# Shaping a minibinder against a bacterial putative esterase

An arginine stands out at this site on the target, a putative esterase from bacteria. It sits on a strand just before a short loop and offers a partner both a charged tip and a long hydrocarbon stem. The binder is a helical miniprotein of 66 residues. All structures and changes in binding described here are computational predictions, not experimental observations.

Target sequence: MKTLNPDYVKTITRLANGSPYFRHLGMVIAGLGMGEAVVELQSHDHHLQVYGNVHGGVIASLADTAIFWSCFAELDETVGITTVDLKVNYLAPVADGKLSARGRRIRLGRTLGLGEAEILNGEGKLVAHGTSSVIVLPGFHFPGSPKLPPKFL

Starting binder: GEEERKEEFREAVRERMPDEEPDEAIVDEALEIVMDDFGDDPELLESPEFDIGKKYVIAYMLVKNR

Predicted structure:
Amino acid sequence: MKTLNPDYVKTITRLANGSPYFRHLGMVIAGLGMGEAVVELQSHDHHLQVYGNVHGGVIASLADTAIFWSCFAELDETVGITTVDLKVNYLAPVADGKLSARGRRIRLGRTLGLGEAEILNGEGKLVAHGTSSVIVLPGFHFPGSPKLPPKFL
Amino acid sequence: GEEERKEEFREAVRERMPDEEPDEAIVDEALEIVMDDFGDDPELLESPEFDIGKKYVIAYMLVKNR
């Protein structure tokens, strides 16, 4: 049984939260565990589509990211993933407030994986559900080769 | 059995890539990937959320593009 190293979680979360797309969109990883990830976003005016609701692309980004990290967290240190598809069911409009995407690994095989995410509004209401297929990549290293603590205890 | 899974695979490729003639060598290798990864979970394989046809096509294209 593997246990994520808390120092690894802290370091990788800081790197992801500082990445360009996370900064641009305002996404943050708020929780990361074995097969689980929580990604949060506070909606602002620049997230709104032409009719005044949070753009579906923002919601899709939350789902995509939450699924990715839920799967990535379980993989061996030199193994990564890349996304192949994403399907999002938009279940309710979002006018404002905080969004929370709860990603869960459904299955990771040697080559293919599947995850899902629930997107909740600030009241805890389910506003979207997503599923995503990933490809497992051997030989993965983060760009720039940052020094990371061991991934597992 | 195995031939029934292969025919299911071929139909998924034809349905989603209608101009594509399924290559049997690619089908064989790609089906092995799907069954190696997921074959021990029959409830997952049959679930609508899994969408086995999509997994067949992803594996097919992965093998084809190697």

That arginine is R107. In the starting model, the binder's F38 and L44 rest against it and D40 forms a salt bridge with it. Binder helix 2 meets the target loop from G109 to T111, while helix 4 reaches the target strands at V84, D85 and S133. Each variant is made from, and compared with, the working design, meaning the best design so far.

## 1. F38D

Following F38D, the complex with the target is predicted to be less stable. F38, on binder helix 2, lays its ring against the target's R107 and L112. An aspartate might seem a natural partner for arginine, but this variant cannot be placed reliably on the target, so its contacts are unknown. Loss of nonpolar packing is a plausible cause, and F38 stays.

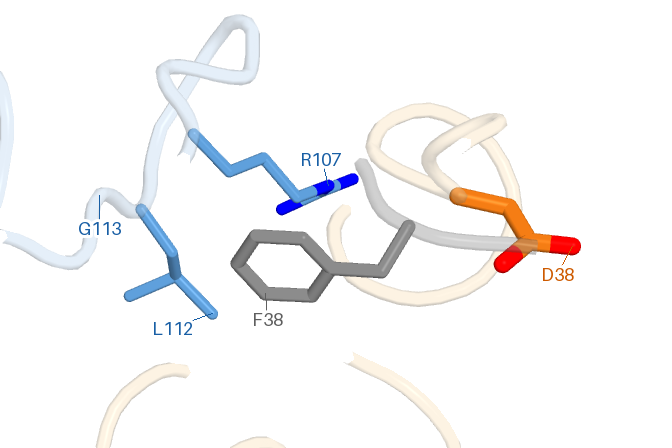
F38D, with the old side chain in gray, the new one in orange and target residues R107, L112 and G113 in blue. The close-ups each come from a single predicted structure, whose polar contacts are dashed; the text goes by what most predictions agree on, which may be fewer bonds.

## 2. K54N

As long as K54N is included, the binder is expected to outbind the working design. The lysine on helix 4 leans on the target's D85 and forms a salt bridge with it. Asparagine gives up the charge pair and instead hydrogen-bonds to D85 and to the target's S133. Its short amide can both donate and accept hydrogen bonds, which probably suits these neighboring polar groups. K54N is carried forward.

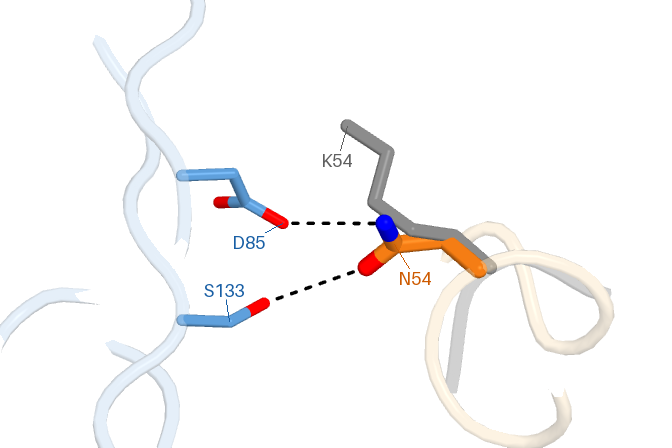
K54N beside target residues D85 and S133.

## 3. K55F

Predicted consequence of K55F: greatly strengthened binding. K55, also on helix 4, hydrogen-bonds to the target's S133, whereas phenylalanine spreads across L112, G113, L114 and S133. Glycine has no side chain, so the target likely offers a shallow, largely nonpolar hollow here that a flat ring can cover. The binder's L62 loses contact with the target's I135, but the balance is favorable and K55F joins the working design.

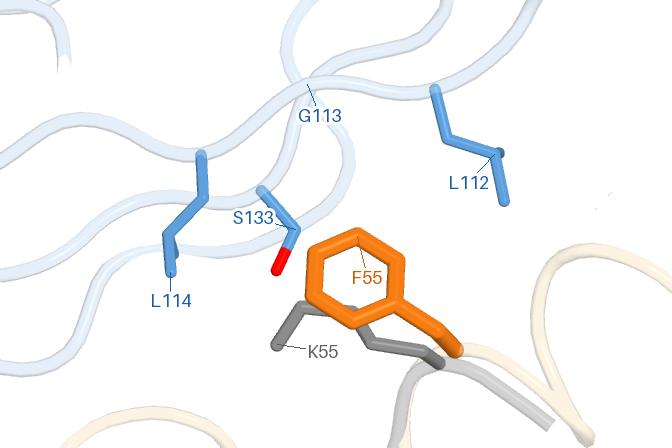
K55F with target residues L112, G113, L114 and S133.

## 4. F55L

Against the target, the F55L variant is predicted to perform worse than the working design. Leucine reaches only L112 of the target patch that the ring covers, and the binder's N54 loses its hydrogen bond to S133. The binder's F38 and L44 pick up contact with the target's L114, and L44 also with I106, apparently without making up the difference. Hydrophobicity alone seems insufficient, and F55 is kept.

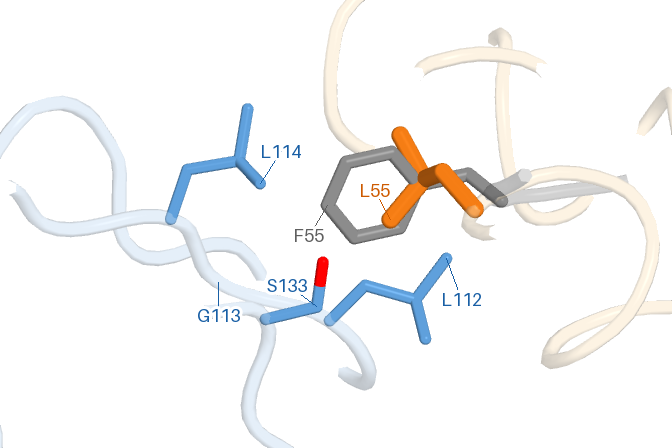
F55L with target residues L112, G113, L114 and S133.

## 5. N54H

N54H, when placed in the working design, shifts predicted binding unfavorably. Histidine keeps the hydrogen bond to the target's D85 but lacks the one to S133. Lysine at this position also engages D85 without S133, so asparagine's advantage probably lies in linking them. N54 remains.

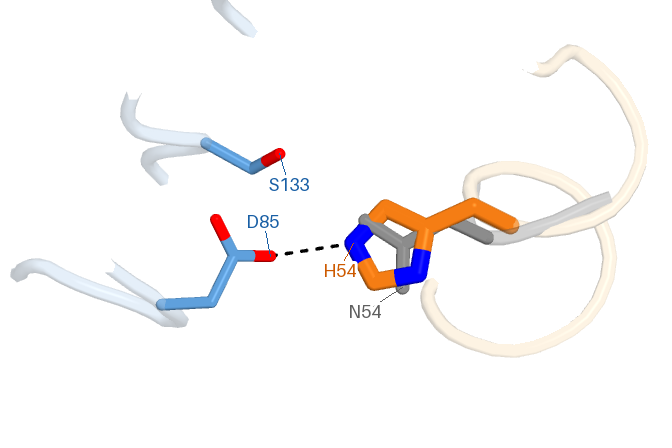
N54H beside target residues D85 and S133.

## 6. D37H

Following D37H, the modelled complex is far less stable. D37, on helix 2, nestles against the target's G109 and T111, makes a backbone hydrogen bond with R107, and hydrogen-bonds to the backbone of R110, T111 and L112. A small carboxylate is well suited to gathering the backbone NH groups of a loop, which a bulky, mostly neutral ring would struggle to do. That remains an inference, since the variant has no trustworthy bound structure. D37 is retained.

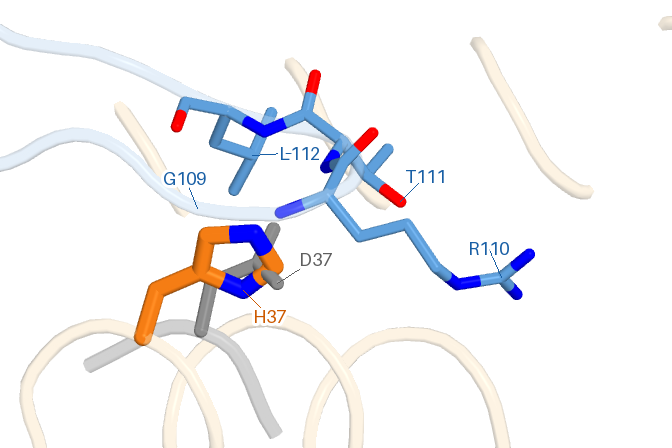
D37H with target residues G109, R110, T111 and L112.

## 7. E49I

With E49I included, the binder is predicted to outbind the working design. E49, in the binder loop before helix 4, only grazes the target's L114. Isoleucine settles against the target's I106 and T131. The likely benefit is that a little-used charge gives way to a branched nonpolar side chain that covers more of the strand surface. E49I is carried forward.

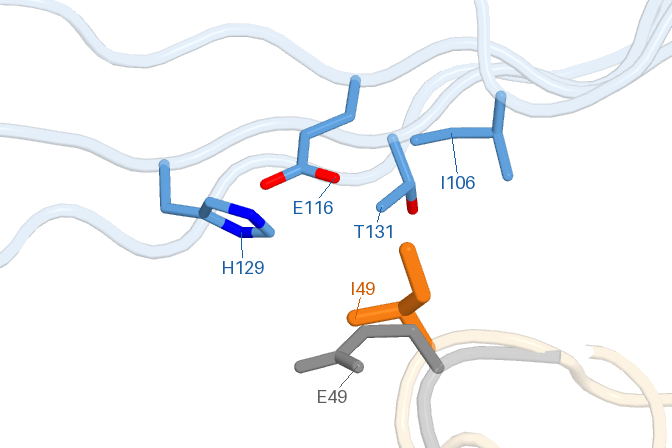
E49I with target residues I106, E116, H129 and T131.

## 8. R16Q

Computed consequence of R16Q: essentially preserved binding. Position 16 lies on binder helix 1, where neither arginine nor glutamine makes lasting contact with the target. Removing a charge away from the interface seems to matter little, and the mutation is not adopted.

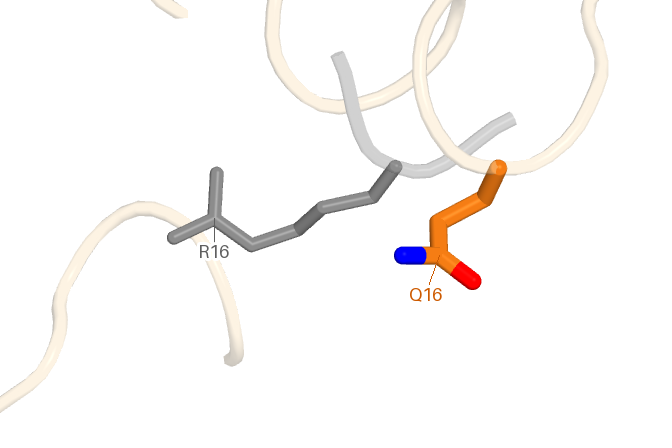
R16Q on the binder, with no target residue near enough to be drawn.

## 9. D36L and D37H

Against the target, the variant with D36L and D37H is predicted to perform far worse than the working design. On helix 2, D36 by now only brushes the target's R107 and R110, and leucine makes no stable contact. H37 keeps much of the aspartate's arrangement and adds packing against the target's L112, but loses the hydrogen bond to the R110 backbone. Elsewhere, the binder's L44 moves from the target's R107 to I106, and its F50 meets the target's L114.

D37H alone already carries a large predicted penalty, so it is the likelier cause, although the share of D36L cannot be separated. Neither mutation is kept.

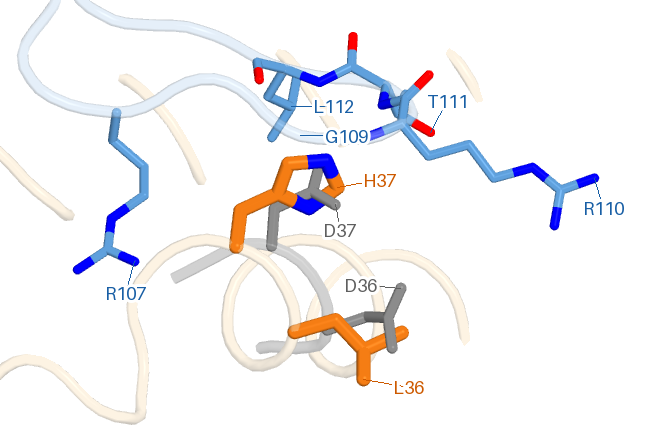
D36L and D37H with target residues R107, G109, R110, T111 and L112.

## 10. V13I

V13I, when placed in the working design, leaves predicted binding about where it was. The mutation adds a methylene group on helix 1, and neither side chain engages the target in any sustained way. The working design keeps V13.

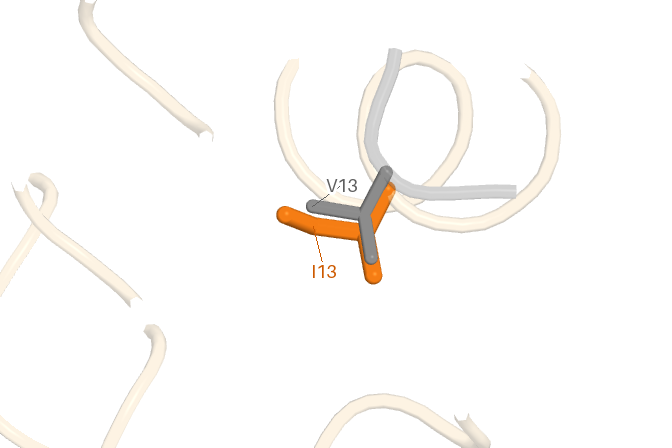
V13I on the binder, with no target residue close enough to appear.

## 11. F38Q and N54S

Following F38Q and N54S together, the complex is predicted to be much less stable. The pair removes the ring that lies against the target's R107 and L112, along with the amide that links its D85 and S133. No dependable placement emerges, so what glutamine and serine do instead is unknown. Disturbing helices 2 and 4 at once may explain the size of the effect, but it cannot be assigned to either mutation. Both are dropped.

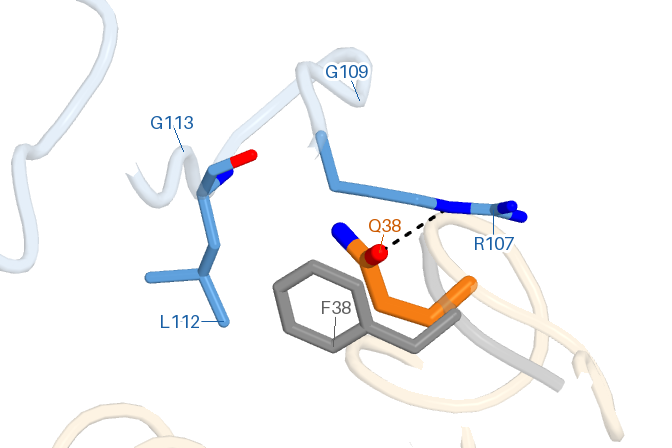
F38Q, one mutation of the pair, with target residues R107, G109, L112 and G113.

## 12. E32R

With E32R included, the binder is expected to track the working design closely. Position 32 is on helix 2, in the vicinity of the target's R110, yet neither glutamate nor arginine holds a contact with the target. Even a charge reversal on an interface helix can evidently be tolerated when the side chain has no partner. E32 stays.

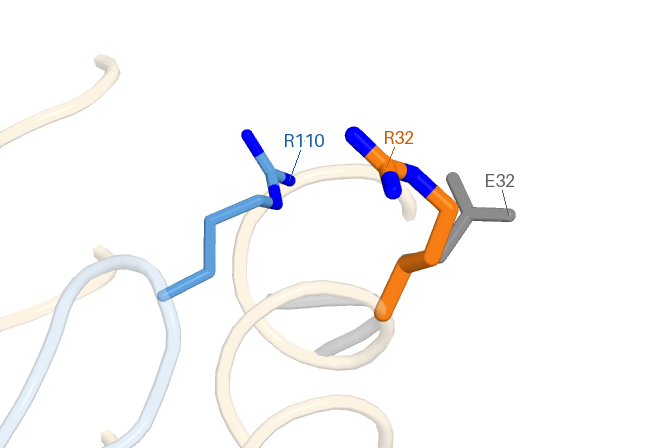
E32R with target residue R110.

## 13. F55L

Predicted consequence of F55L, now in a design that carries I49: greatly weakened binding. Leucine again touches the target's L112 while giving up G113, L114 and S133, and the binder's N54 again loses its bond to S133. The extra packing by binder residues F38 and L44 also recurs.

This time the binder's I49 also parts from the target's I106, and its D37 no longer packs against the target's T111. These wider losses may explain the larger penalty, and they suggest that the ring helps seat the rest of the interface. F55 is kept.

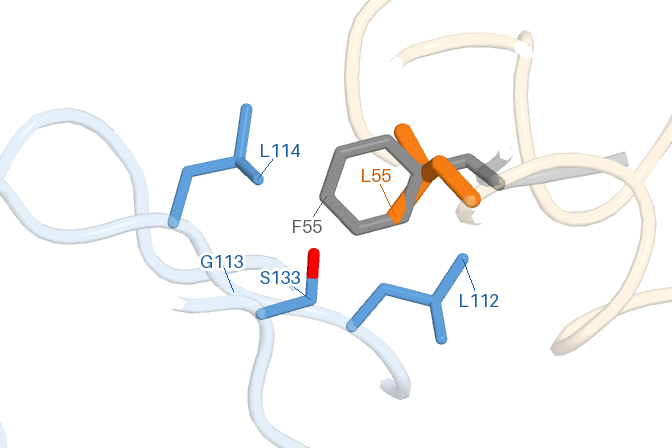
F55L shown with target residues L112, G113, L114 and S133.

## 14. F55V

Against the target, the F55V variant is computed to perform far worse than the working design. Valine is short and scarcely reaches the target's L112, leaving the rest of the ring's patch behind. On helix 4, N54 loses its hydrogen bond to the target's S133 and I58 its contact with I135, although the binder's L44 gains the target's I106. Taken with leucine, this points to a need for a broad, flat side chain. F55 remains.

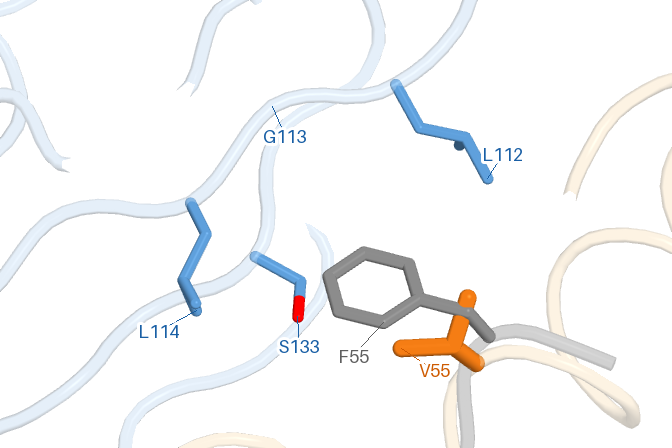
F55V with target residues L112, G113, L114 and S133.

## 15. F9L and D36Y

F9L and D36Y, when placed together in the working design, shift predicted binding favorably. Position 9, on helix 1, has no persistent target contact before or after. At position 36, aspartate only skims the target's R107 and R110, while tyrosine lies against R110. Aromatic rings often pair well with arginine, which offers a possible explanation, but neither mutation is tested alone and an indirect effect of F9L cannot be excluded. Both are carried forward.

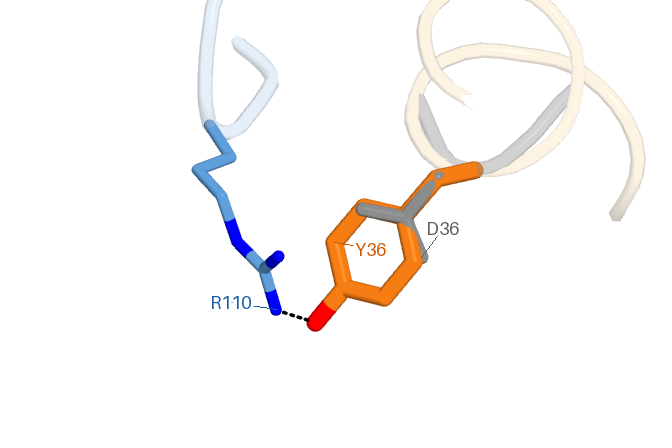
D36Y, one mutation of the pair, beside target residue R110.

## 16. D41E

Following D41E, the modelled complex is less stable. In the working design, D41 sits in the loop after helix 2 and forms a salt bridge with the target's R107. Glutamate keeps that bridge and adds packing against the same arginine, so the contacts do not explain the result. The longer, more flexible side chain may cost more to hold in place. D41 stays.

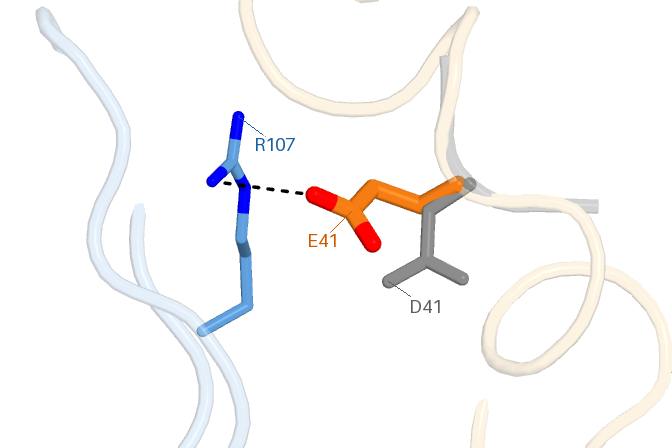
D41E beside target residue R107.

## 17. D41I

As long as D41I is included, the binder is expected to underperform the working design. Isoleucine touches the target's R107 but cannot pair with its charge, and the binder's neighboring D40 loses its own salt bridge to R107 as well. Nonpolar contact appears to be a poor exchange for these charge pairs, and D41 is retained.

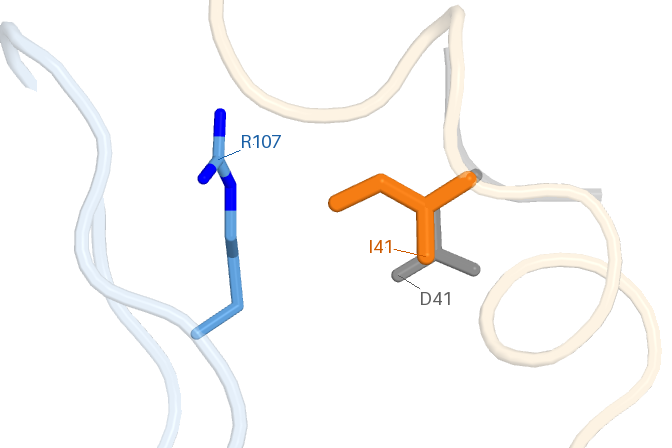
D41I beside target residue R107.

## 18. F38L

Predicted consequence of F38L: sharply weakened binding. Leucine still meets the target's R107 but no longer reaches L112, and the binder's D40 loses its salt bridge to R107. New contacts, from the binder's D37 to the target's R110 and from its I49 to the target's E116, do not compensate. The phenyl ring probably has the size and shape to span R107 and L112, and F38 is kept.

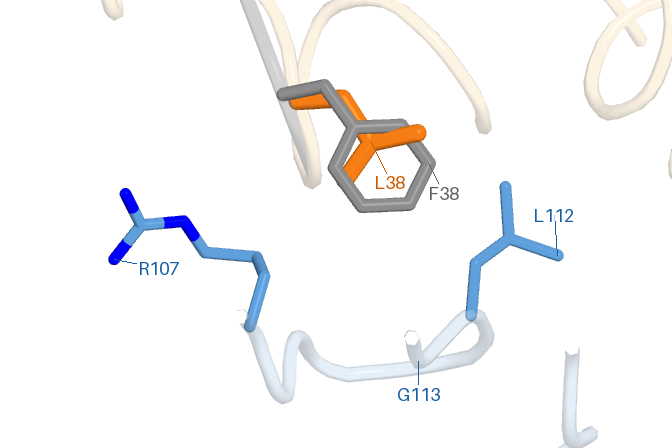
F38L with target residues R107, L112 and G113.

## The resulting design

The best design overall is variant 15, which carries F9L, D36Y, E49I, K54N and K55F. It is predicted to bind far better than the starting design, and its interface is modelled with confidence.

Final binder: GEEERKEELREAVRERMPDEEPDEAIVDEALEIVMYDFGDDPELLESPIFDIGNFYVIAYMLVKNR

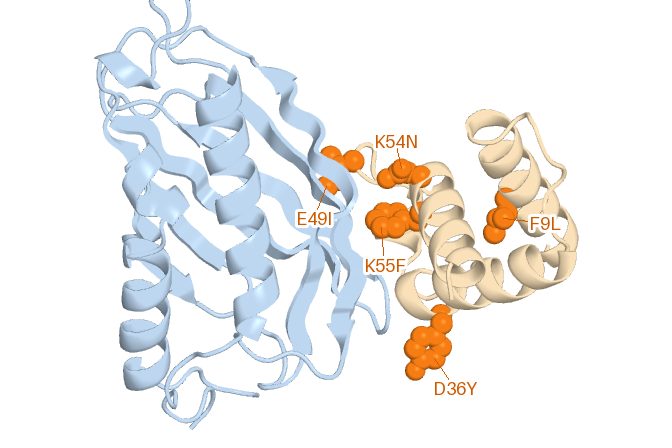
The whole final complex, with the target in pale blue, the binder in pale orange and the side chains that differ from the start as orange spheres.

## What this target wants from a binder

The predictions favor phenylalanine at two binder positions. F55 covers the target's L112, G113, L114 and S133, while F38 spans its R107 and L112. Nonpolar side chains extend this surface: isoleucine is preferred to glutamate at position 49, against the target's I106 and T131. In the final model, the binder's I33 also meets the target's T111 and L112, L44 meets R107, I58 meets V84 and I135, and L62 meets I135, though no variant tests these positions.

Among polar residues, the predictions favor short side chains. Aspartate at binder position 37 engages the backbone of the target loop, and asparagine at 54 links the target's D85 and S133. Aspartates at 40 and 41 pair with the target's R107. Tyrosine at 36, against the target's R110, is supported only in combination with F9L.

The predictions argue against smaller or nonaromatic replacements at binder positions 38 and 55, histidine at 37 or 54, and lengthening or removing the acidic side chain at 41. The mutations tried at 13, 16 and 32, which lack target partners, leave predicted binding about the same.